Antibody variants against a bacterial DUF4258 protein

A tyrosine sits beside a lysine in a loop of the target, a bacterial DUF4258 domain-containing protein. The site takes in this loop, nearby strands bearing aromatic and aliphatic side chains, and several charged residues. Every structure here is a model of the complex, and every outcome is predicted from such models rather than measured.

Target sequence: MRLAGRHLTRDEIFGAVDSYEVIESYPDDKYLPSYLAWAAQGGGAFHVLFAIDIEADHVSVVTAYRPDASDWESDLKTRRRKS

Starting antibody Fv: VH: EVQLVQSGAEVKKPGSSVKVSCKASGGSINDYEYSWVRQAPGQGLEWMGGIIHIYGLVNYAQKFQGRVTITADESTSTAYMELSSLRSEDTAVYYCARLYLENSPEEEPSWGQGTLVTVSS VL: NFMLTQPHSVSESPGKTVTISCTRSSGSIGKFMVYWYQQRPGSAPTTVIYRNNNRPSGVPDRFSGSIDSSSNSASLTISGLKTEDEADYYCQSGDPSTRTEVFGGGTKLTVL

Computed backbone of the complex, before any changes:
Amino acid sequence: MRLAGRHLTRDEIFGAVDSYEVIESYPDDKYLPSYLAWAAQGGGAFHVLFAIDIEADHVSVVTAYRPDASDWESDLKTRRRKS
Amino acid sequence: EVQLVQSGAEVKKPGSSVKVSCKASGGSINDYEYSWVRQAPGQGLEWMGGIIHIYGLVNYAQKFQGRVTITADESTSTAYMELSSLRSEDTAVYYCARLYLENSPEEEPSWGQGTLVTVSS
Amino acid sequence: NFMLTQPHSVSESPGKTVTISCTRSSGSIGKFMVYWYQQRPGSAPTTVIYRNNNRPSGVPDRFSGSIDSSSNSASLTISGLKTEDEADYYCQSGDPSTRTEVFGGGTKLTVL
């Protein structure tokens, strides 16, 4: 199964907003505080990295992608560690 | 200690391309941002671009847009930088560096040893 | 685009303290993370400060980083100067609108 590299449409991203669950937080991101959310899509999921600009009262989607099962545990919420 | 080991020095003709590799001795490529930085003889550091592979996010400095391609290979823990249409002013040492994506006091940024690319006619 | 401006060179005696400035030309310095790198002659750079004020393992605590919003600058401060601190020092910060990085021009530290 190949999920990586397939584009998500704007409608797919925003259509799943009710399902968003923050799974990783990067408050010290070198650009803006950013957060990785898991989002439901049919029987699978996608991830959304978004950033918050508090001064501008604005939330931006930085990227969205379908997580690869080789990189994430079966829930697609927990990153596999390869230390 | 994690090391970033880069491919060896290269001598290239103008108009050709070079692809430099950067292999990490540990850690998953998906846990880090990789950056490429070059330094011409006697000059300062110049950022070329970076990749956050797990997010599919690649950014380039405007100066190199259209000539540089940065990629990563998860299976070999290797990042790559390819610079095309080489000119003599592209003669430089090319460095990779990586930074852990999660904020952790135990995961400091690290640099590769550098790769000298000489472009001569 | 923005620039990071550093003094071209600084010098100071062993045992003293030096501060290297890094002034951002546009956008707030405090909004974006600042990194500091040391480069000794003939060597690759190494990180001495990351994310404004964190020291990597093995970097002595006499190295410190700070942010000054009023002057829109970051500073690297090295106290108790030693001759091995003689090197070039670069700051780096980002542009969130393009998600790109900018290096300062570098500062040559001479320890006499």

HC and LC mark the binder's heavy and light chains, each numbered sequentially rather than by an antibody scheme. Each step is compared with the parent, the best design so far.

Step 1 is LC Phe32→Pro, in CDR-L1, and it comes out behind in the prediction. The phenylalanine rests against target Tyr31, whereas the proline variant has no reliable placement on the target. Proline restricts the backbone and lacks an amide hydrogen, so it may distort the loop. The starting design remains the parent.

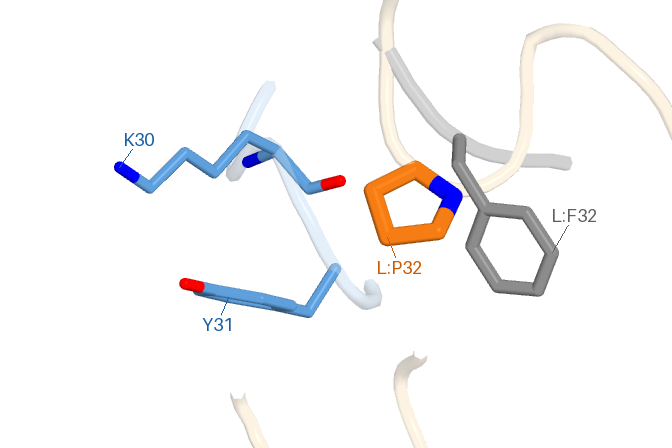
LC Phe32→Pro laid onto the parent's pose near target Lys30 and Tyr31, with the old side chain gray, the new one orange and target residues blue. Each close-up shows one of several predicted models, with close polar atoms joined by dashes; the description keeps to bonds found in a majority of the models.

Step 2, HC Ile54→Trp/LC Phe32→Ile, scores about level with the parent. In CDR-H2, HC Ile54 touches target Arg79. The tryptophan keeps that contact, adds a backbone hydrogen bond to the same residue and reaches target Tyr26. LC Ile32 still meets target Tyr31, and the pose shifts. The added contacts bring no net benefit, though the two mutations could be offsetting each other. Neither is kept.

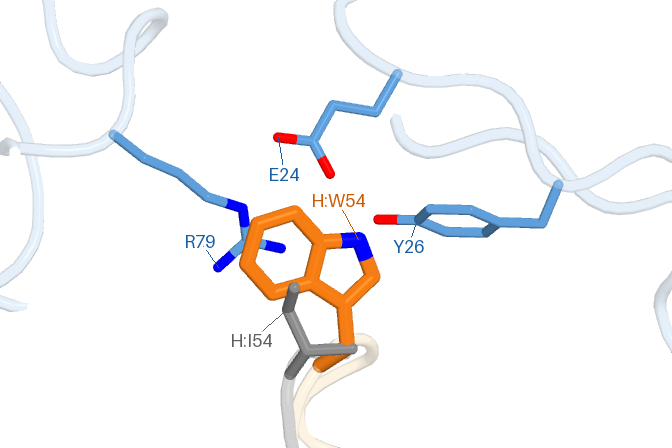
HC Ile54→Trp with target Glu24, Tyr26 and Arg79, the parent laid onto the new pose.

In step 3, HC Asn103→Lys underperforms in silico and is dropped. This CDR-H3 asparagine only grazes target Asp28. A lysine might seem a natural partner for that acid, but the variant yields no dependable pose. The longer side chain may not fit beside the target loop, although so faint an original contact explains little.

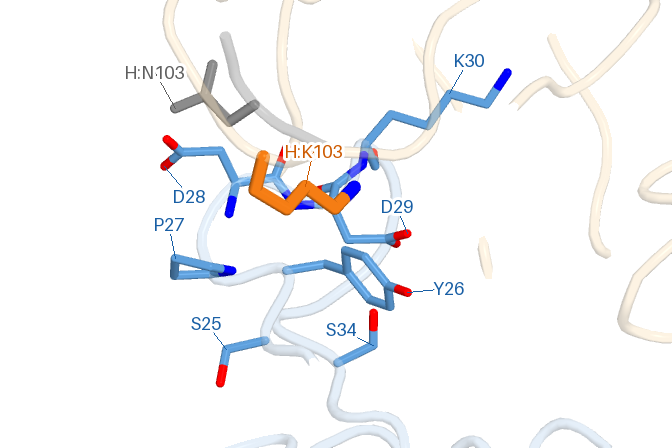
HC Asn103→Lys laid onto the parent's pose, with target Ser25, Tyr26, Pro27, Asp28, Asp29, Lys30 and Ser34.

LC Pro96→Ile, step 4, scores below the parent. The CDR-L3 proline lies against target Tyr31, and with isoleucine the placement of the antibody becomes uncertain. In this background, the proline's shape or rigidity may help seat the loop against the tyrosine. Proline stays.

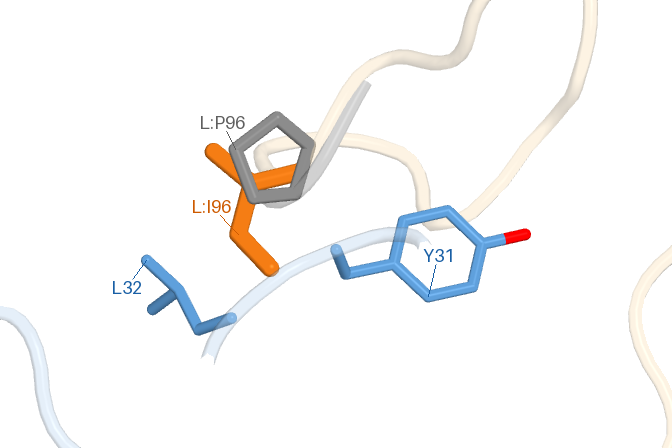
LC Pro96→Ile beside target Tyr31 and Leu32.

Step 5 makes HC Ser28→Glu in CDR-H1, and the variant falls behind in the prediction. The serine has no consistent contact with the target, yet the glutamate variant cannot be placed with confidence. The contacts do not explain this result, and the parent is unchanged.

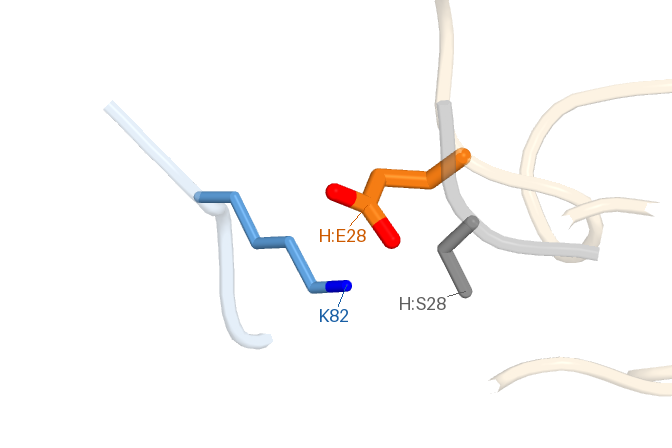
HC Ser28→Glu shown with target Lys82.

Step 6, HC Ile54→Leu/HC Tyr55→Phe, comes out far ahead in the prediction. HC Leu54 keeps the contact with target Arg79 and adds target Trp72. HC Tyr55 lies against target Tyr26 and Leu49, and the phenylalanine extends this to Leu36 and Tyr65, all on the target's strands. Elsewhere, HC Leu101 and HC Glu102 settle against target Tyr26, and LC Arg51 gains a hydrogen bond to the backbone of target Asp28.

A plausible reading is that this largely nonpolar patch prefers a ring with no hydroxyl to bury, while leucine's different branching suits the neighboring surface. The mutations arrive together, so neither can take the credit alone. Both carry forward in the new parent.

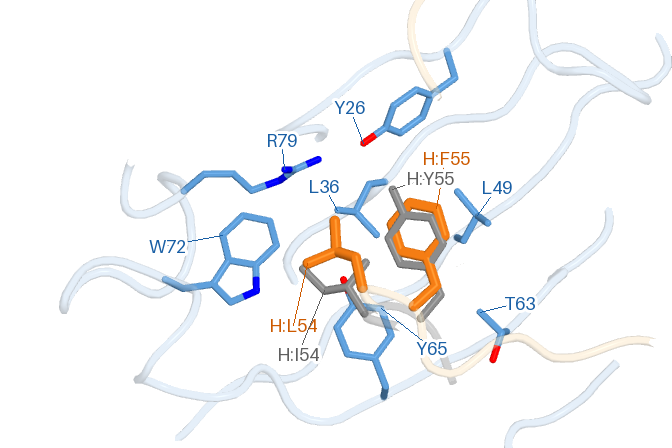
HC Ile54→Leu/HC Tyr55→Phe among target Tyr26, Leu36, Leu49, Thr63, Tyr65, Trp72 and Arg79.

With LC Arg51→Lys in step 7, the prediction is essentially unchanged. The CDR-L2 lysine touches target Asp28 but lacks the arginine's hydrogen bond to its backbone. LC Phe32 picks up target Tyr31 and Leu32, while HC Leu101 and HC Glu102 lose target Tyr26 and LC Pro96 loses target Tyr31. The gains and losses appear to balance, and arginine is retained.

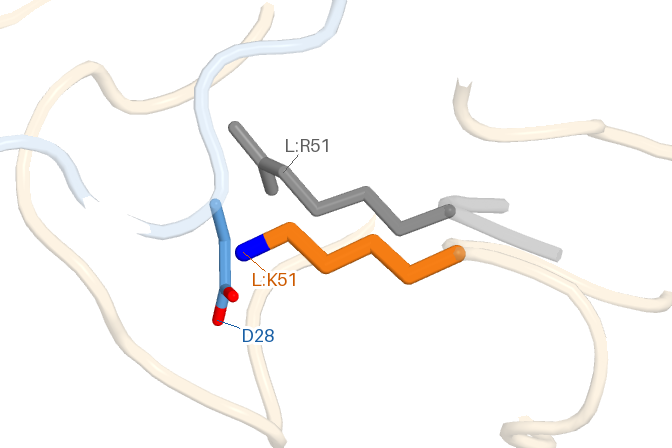
LC Arg51→Lys next to target Asp28.

Step 8, LC Gly94→Ala, roughly ties with the parent. The added methyl group in CDR-L3 turns a glancing approach to target Tyr31 into real packing, and LC Phe32 also gains contact with that ring. However, LC Pro96 comes away from target Tyr31 and Leu32, and LC Glu101 loses its hydrogen bond to the tyrosine. Contact around the ring seems merely redistributed, and the mutation is not kept.

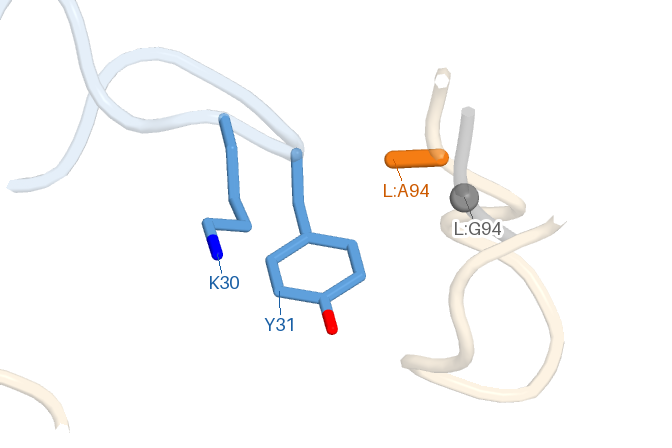
LC Gly94→Ala with target Lys30 and Tyr31.

Step 9 combines LC Gln92→Asp/LC Pro96→Ile and scores on a par with the parent. Neither residue at LC 92 makes a lasting target contact. LC Pro96 touches target Tyr31 and Leu32, and isoleucine keeps only Leu32. LC Glu101 loses its hold on target Tyr31, while LC Phe32 gains contact there and HC Glu74 forms a salt bridge with target Lys82. The isoleucine that underperforms in step 4 is thus tolerated here, perhaps because of the altered CDR-H2 or the accompanying aspartate. The parent stands.

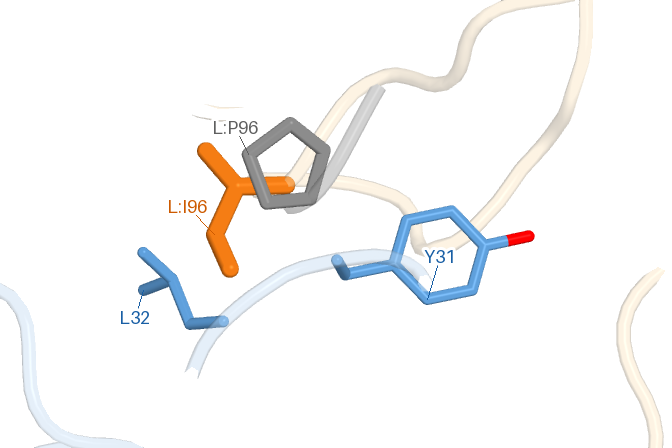
LC Pro96→Ile, one mutation of the pair, with target Tyr31 and Leu32.

In step 10, LC Glu101→Asp outperforms the parent in silico. Both acids form a salt bridge with target Lys30, hydrogen bond to target Tyr31 and lie against it. The aspartate gives up packing against the lysine, and LC Phe32 gains contact with the tyrosine. Being a methylene shorter, aspartate may hold the same polar partners with less flexibility or crowding. It joins the parent.

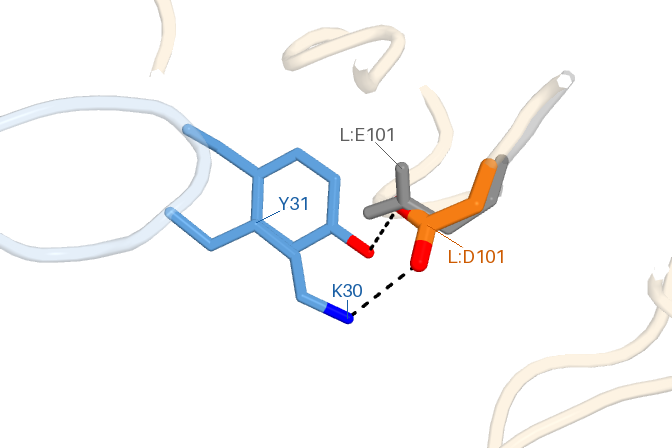
LC Glu101→Asp beside target Lys30 and Tyr31.

HC Glu33→Asp, step 11, makes no appreciable difference to the prediction. Either acid at this CDR-H1 position pairs with target Lys30, which suggests that charge matters more than reach here. The same shortening can therefore fare differently at two positions that share a partner. Glutamate stays.

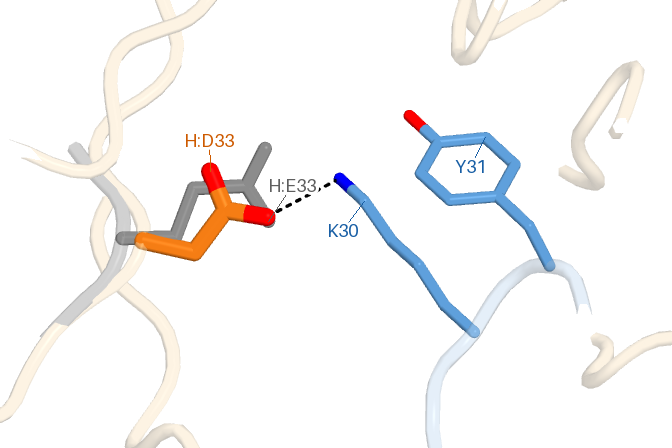
HC Glu33→Asp with target Lys30 and Tyr31.

Step 12 is LC Arg99→Ile, which scores far below the parent. This CDR-L3 arginine forms a salt bridge with target Asp29, makes a backbone hydrogen bond to target Tyr31, and lies along both that tyrosine and target Val62. With isoleucine, no trustworthy pose emerges. Arginine probably ties the target's loop and strand together through a combination of length and charge that a short nonpolar side chain cannot supply. The mutation is discarded.

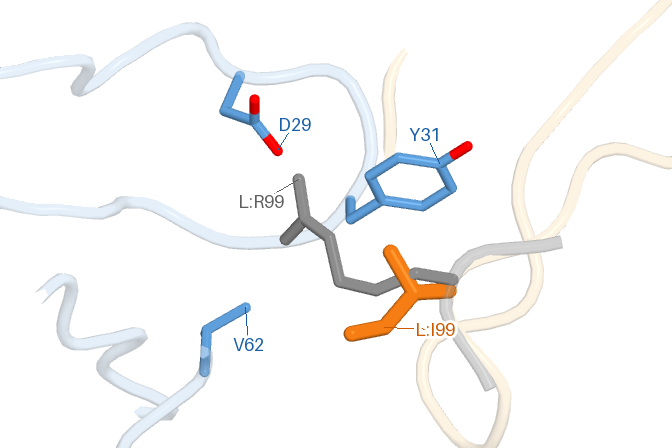
LC Arg99→Ile near target Asp29, Tyr31 and Val62.

Step 13, LC Phe32→Val, comes out ahead in the prediction and is carried forward. Valine maintains the contact with target Tyr31, and HC Glu74, in the framework, gains a salt bridge with target Lys82. An aromatic ring seems unnecessary at LC 32, consistent with the tolerated isoleucine in step 2. A compact side chain may let the antibody seat better, provided it does not constrain the backbone as proline would.

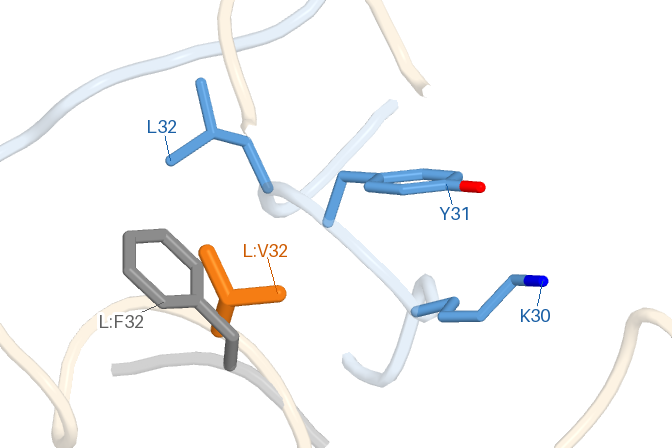
LC Phe32→Val with target Lys30, Tyr31 and Leu32.

For HC Leu57→Ile in step 14, the predicted outcome is about even. This CDR-H2 side chain trades contact with target Val62 for the adjacent Thr63. Either isomer apparently covers the strand adequately, and leucine remains.

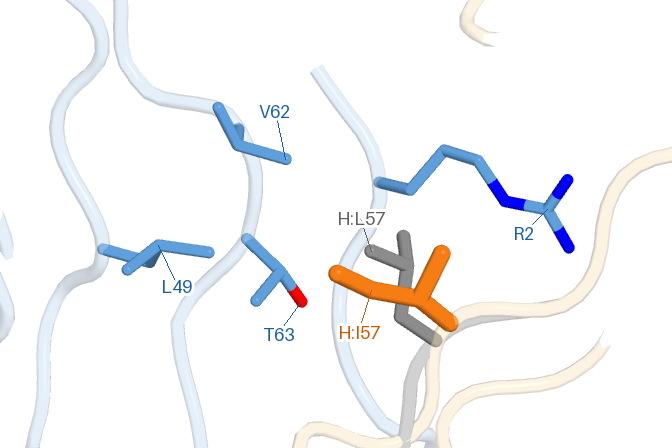
HC Leu57→Ile among target Arg2, Leu49, Val62 and Thr63.

Step 15, HC Leu54→Asn/HC Leu101→Val, underperforms by a wide margin in silico. Where HC Leu54 sits against target Trp72 and Arg79, asparagine only brushes them, along with target Tyr65 and Asp71. In CDR-H3, the shorter valine scarcely reaches target Tyr26. Target Arg79 also loses its backbone hydrogen bond with HC Asn30 and its salt bridge with HC Asp31, and HC Glu102 ends up near the like charge of target Glu24. A salt bridge gained between LC Lys31 and target Glu55 does not compensate. Lost nonpolar bulk probably loosens the heavy chain's fit, but the blame cannot be divided between the mutations. Both leucines stay.

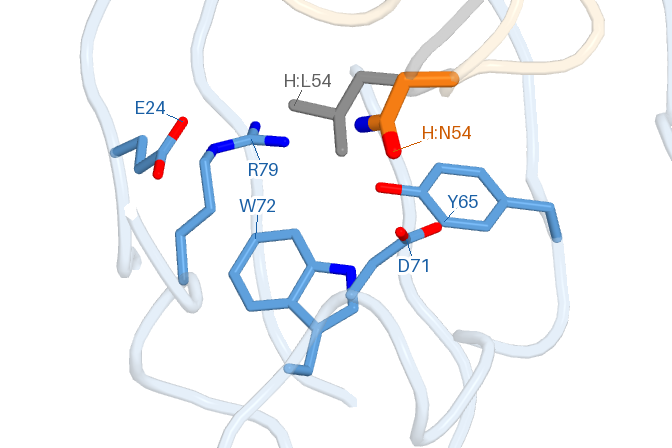
HC Leu54→Asn with target Glu24, Tyr65, Asp71, Trp72 and Arg79.

In step 16, HC Val58→Glu scores much like the parent and is not adopted. The CDR-H2 valine makes a backbone hydrogen bond to target Arg2, while the glutamate has no persistent contact. That bond appears to contribute little, and placing an acid near the arginine does not produce a salt bridge.

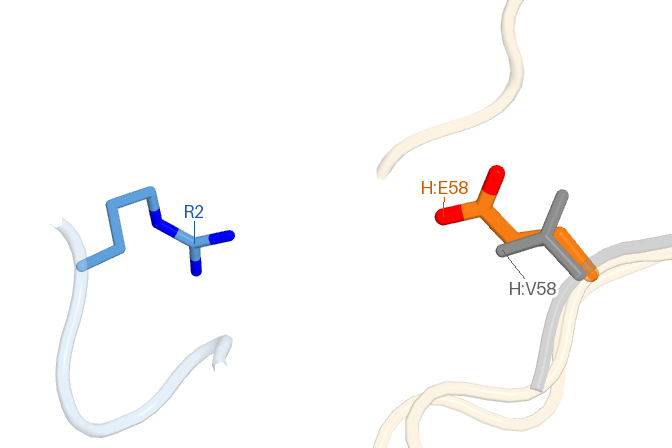
HC Val58→Glu shown with target Arg2.

The best design overall is the parent formed in step 13. It carries HC Ile54→Leu/HC Tyr55→Phe/LC Phe32→Val/LC Glu101→Asp, comes out far ahead of the start in the prediction, and has a confidently modeled interface.

Final sequence: VH: EVQLVQSGAEVKKPGSSVKVSCKASGGSINDYEYSWVRQAPGQGLEWMGGIIHLFGLVNYAQKFQGRVTITADESTSTAYMELSSLRSEDTAVYYCARLYLENSPEEEPSWGQGTLVTVSS VL: NFMLTQPHSVSESPGKTVTISCTRSSGSIGKVMVYWYQQRPGSAPTTVIYRNNNRPSGVPDRFSGSIDSSSNSASLTISGLKTEDEADYYCQSGDPSTRTDVFGGGTKLTVL

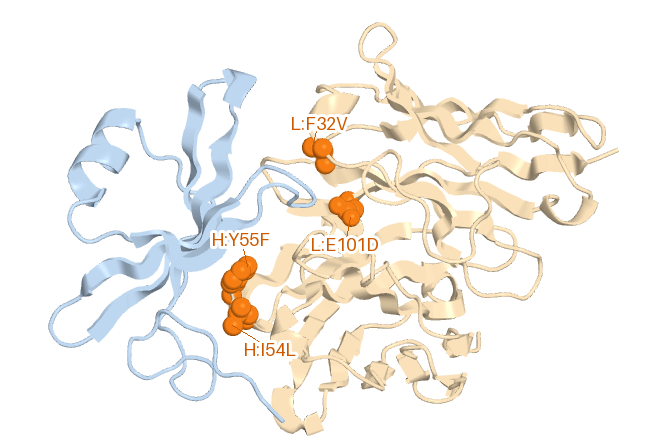
The whole final complex, with the target pale blue, the binder pale orange and side chains that differ from the start as orange spheres.

The predictions favor a binder that meets the target's strands and nearby Trp72 with nonpolar side chains. HC Phe55 covers target Tyr26, Leu36, Leu49 and Tyr65, HC Leu54 lies against target Trp72 and Arg79, and HC Leu101 reaches target Tyr26. Leucine or isoleucine serves at HC 57.

At the target loop from Asp28 to Leu32, they favor complementary charge and compact packing: arginine at LC 99 for target Asp29 and Tyr31, aspartate at LC 101 and either acid at HC 33 for target Lys30, and valine at LC 32 against target Tyr31. They disfavor proline at LC 32, isoleucine at LC 99, and replacing the HC 54 and HC 101 leucines together with a polar and a shorter residue. In the starting background they also disfavor lysine at HC 103, glutamate at HC 28 and isoleucine at LC 96.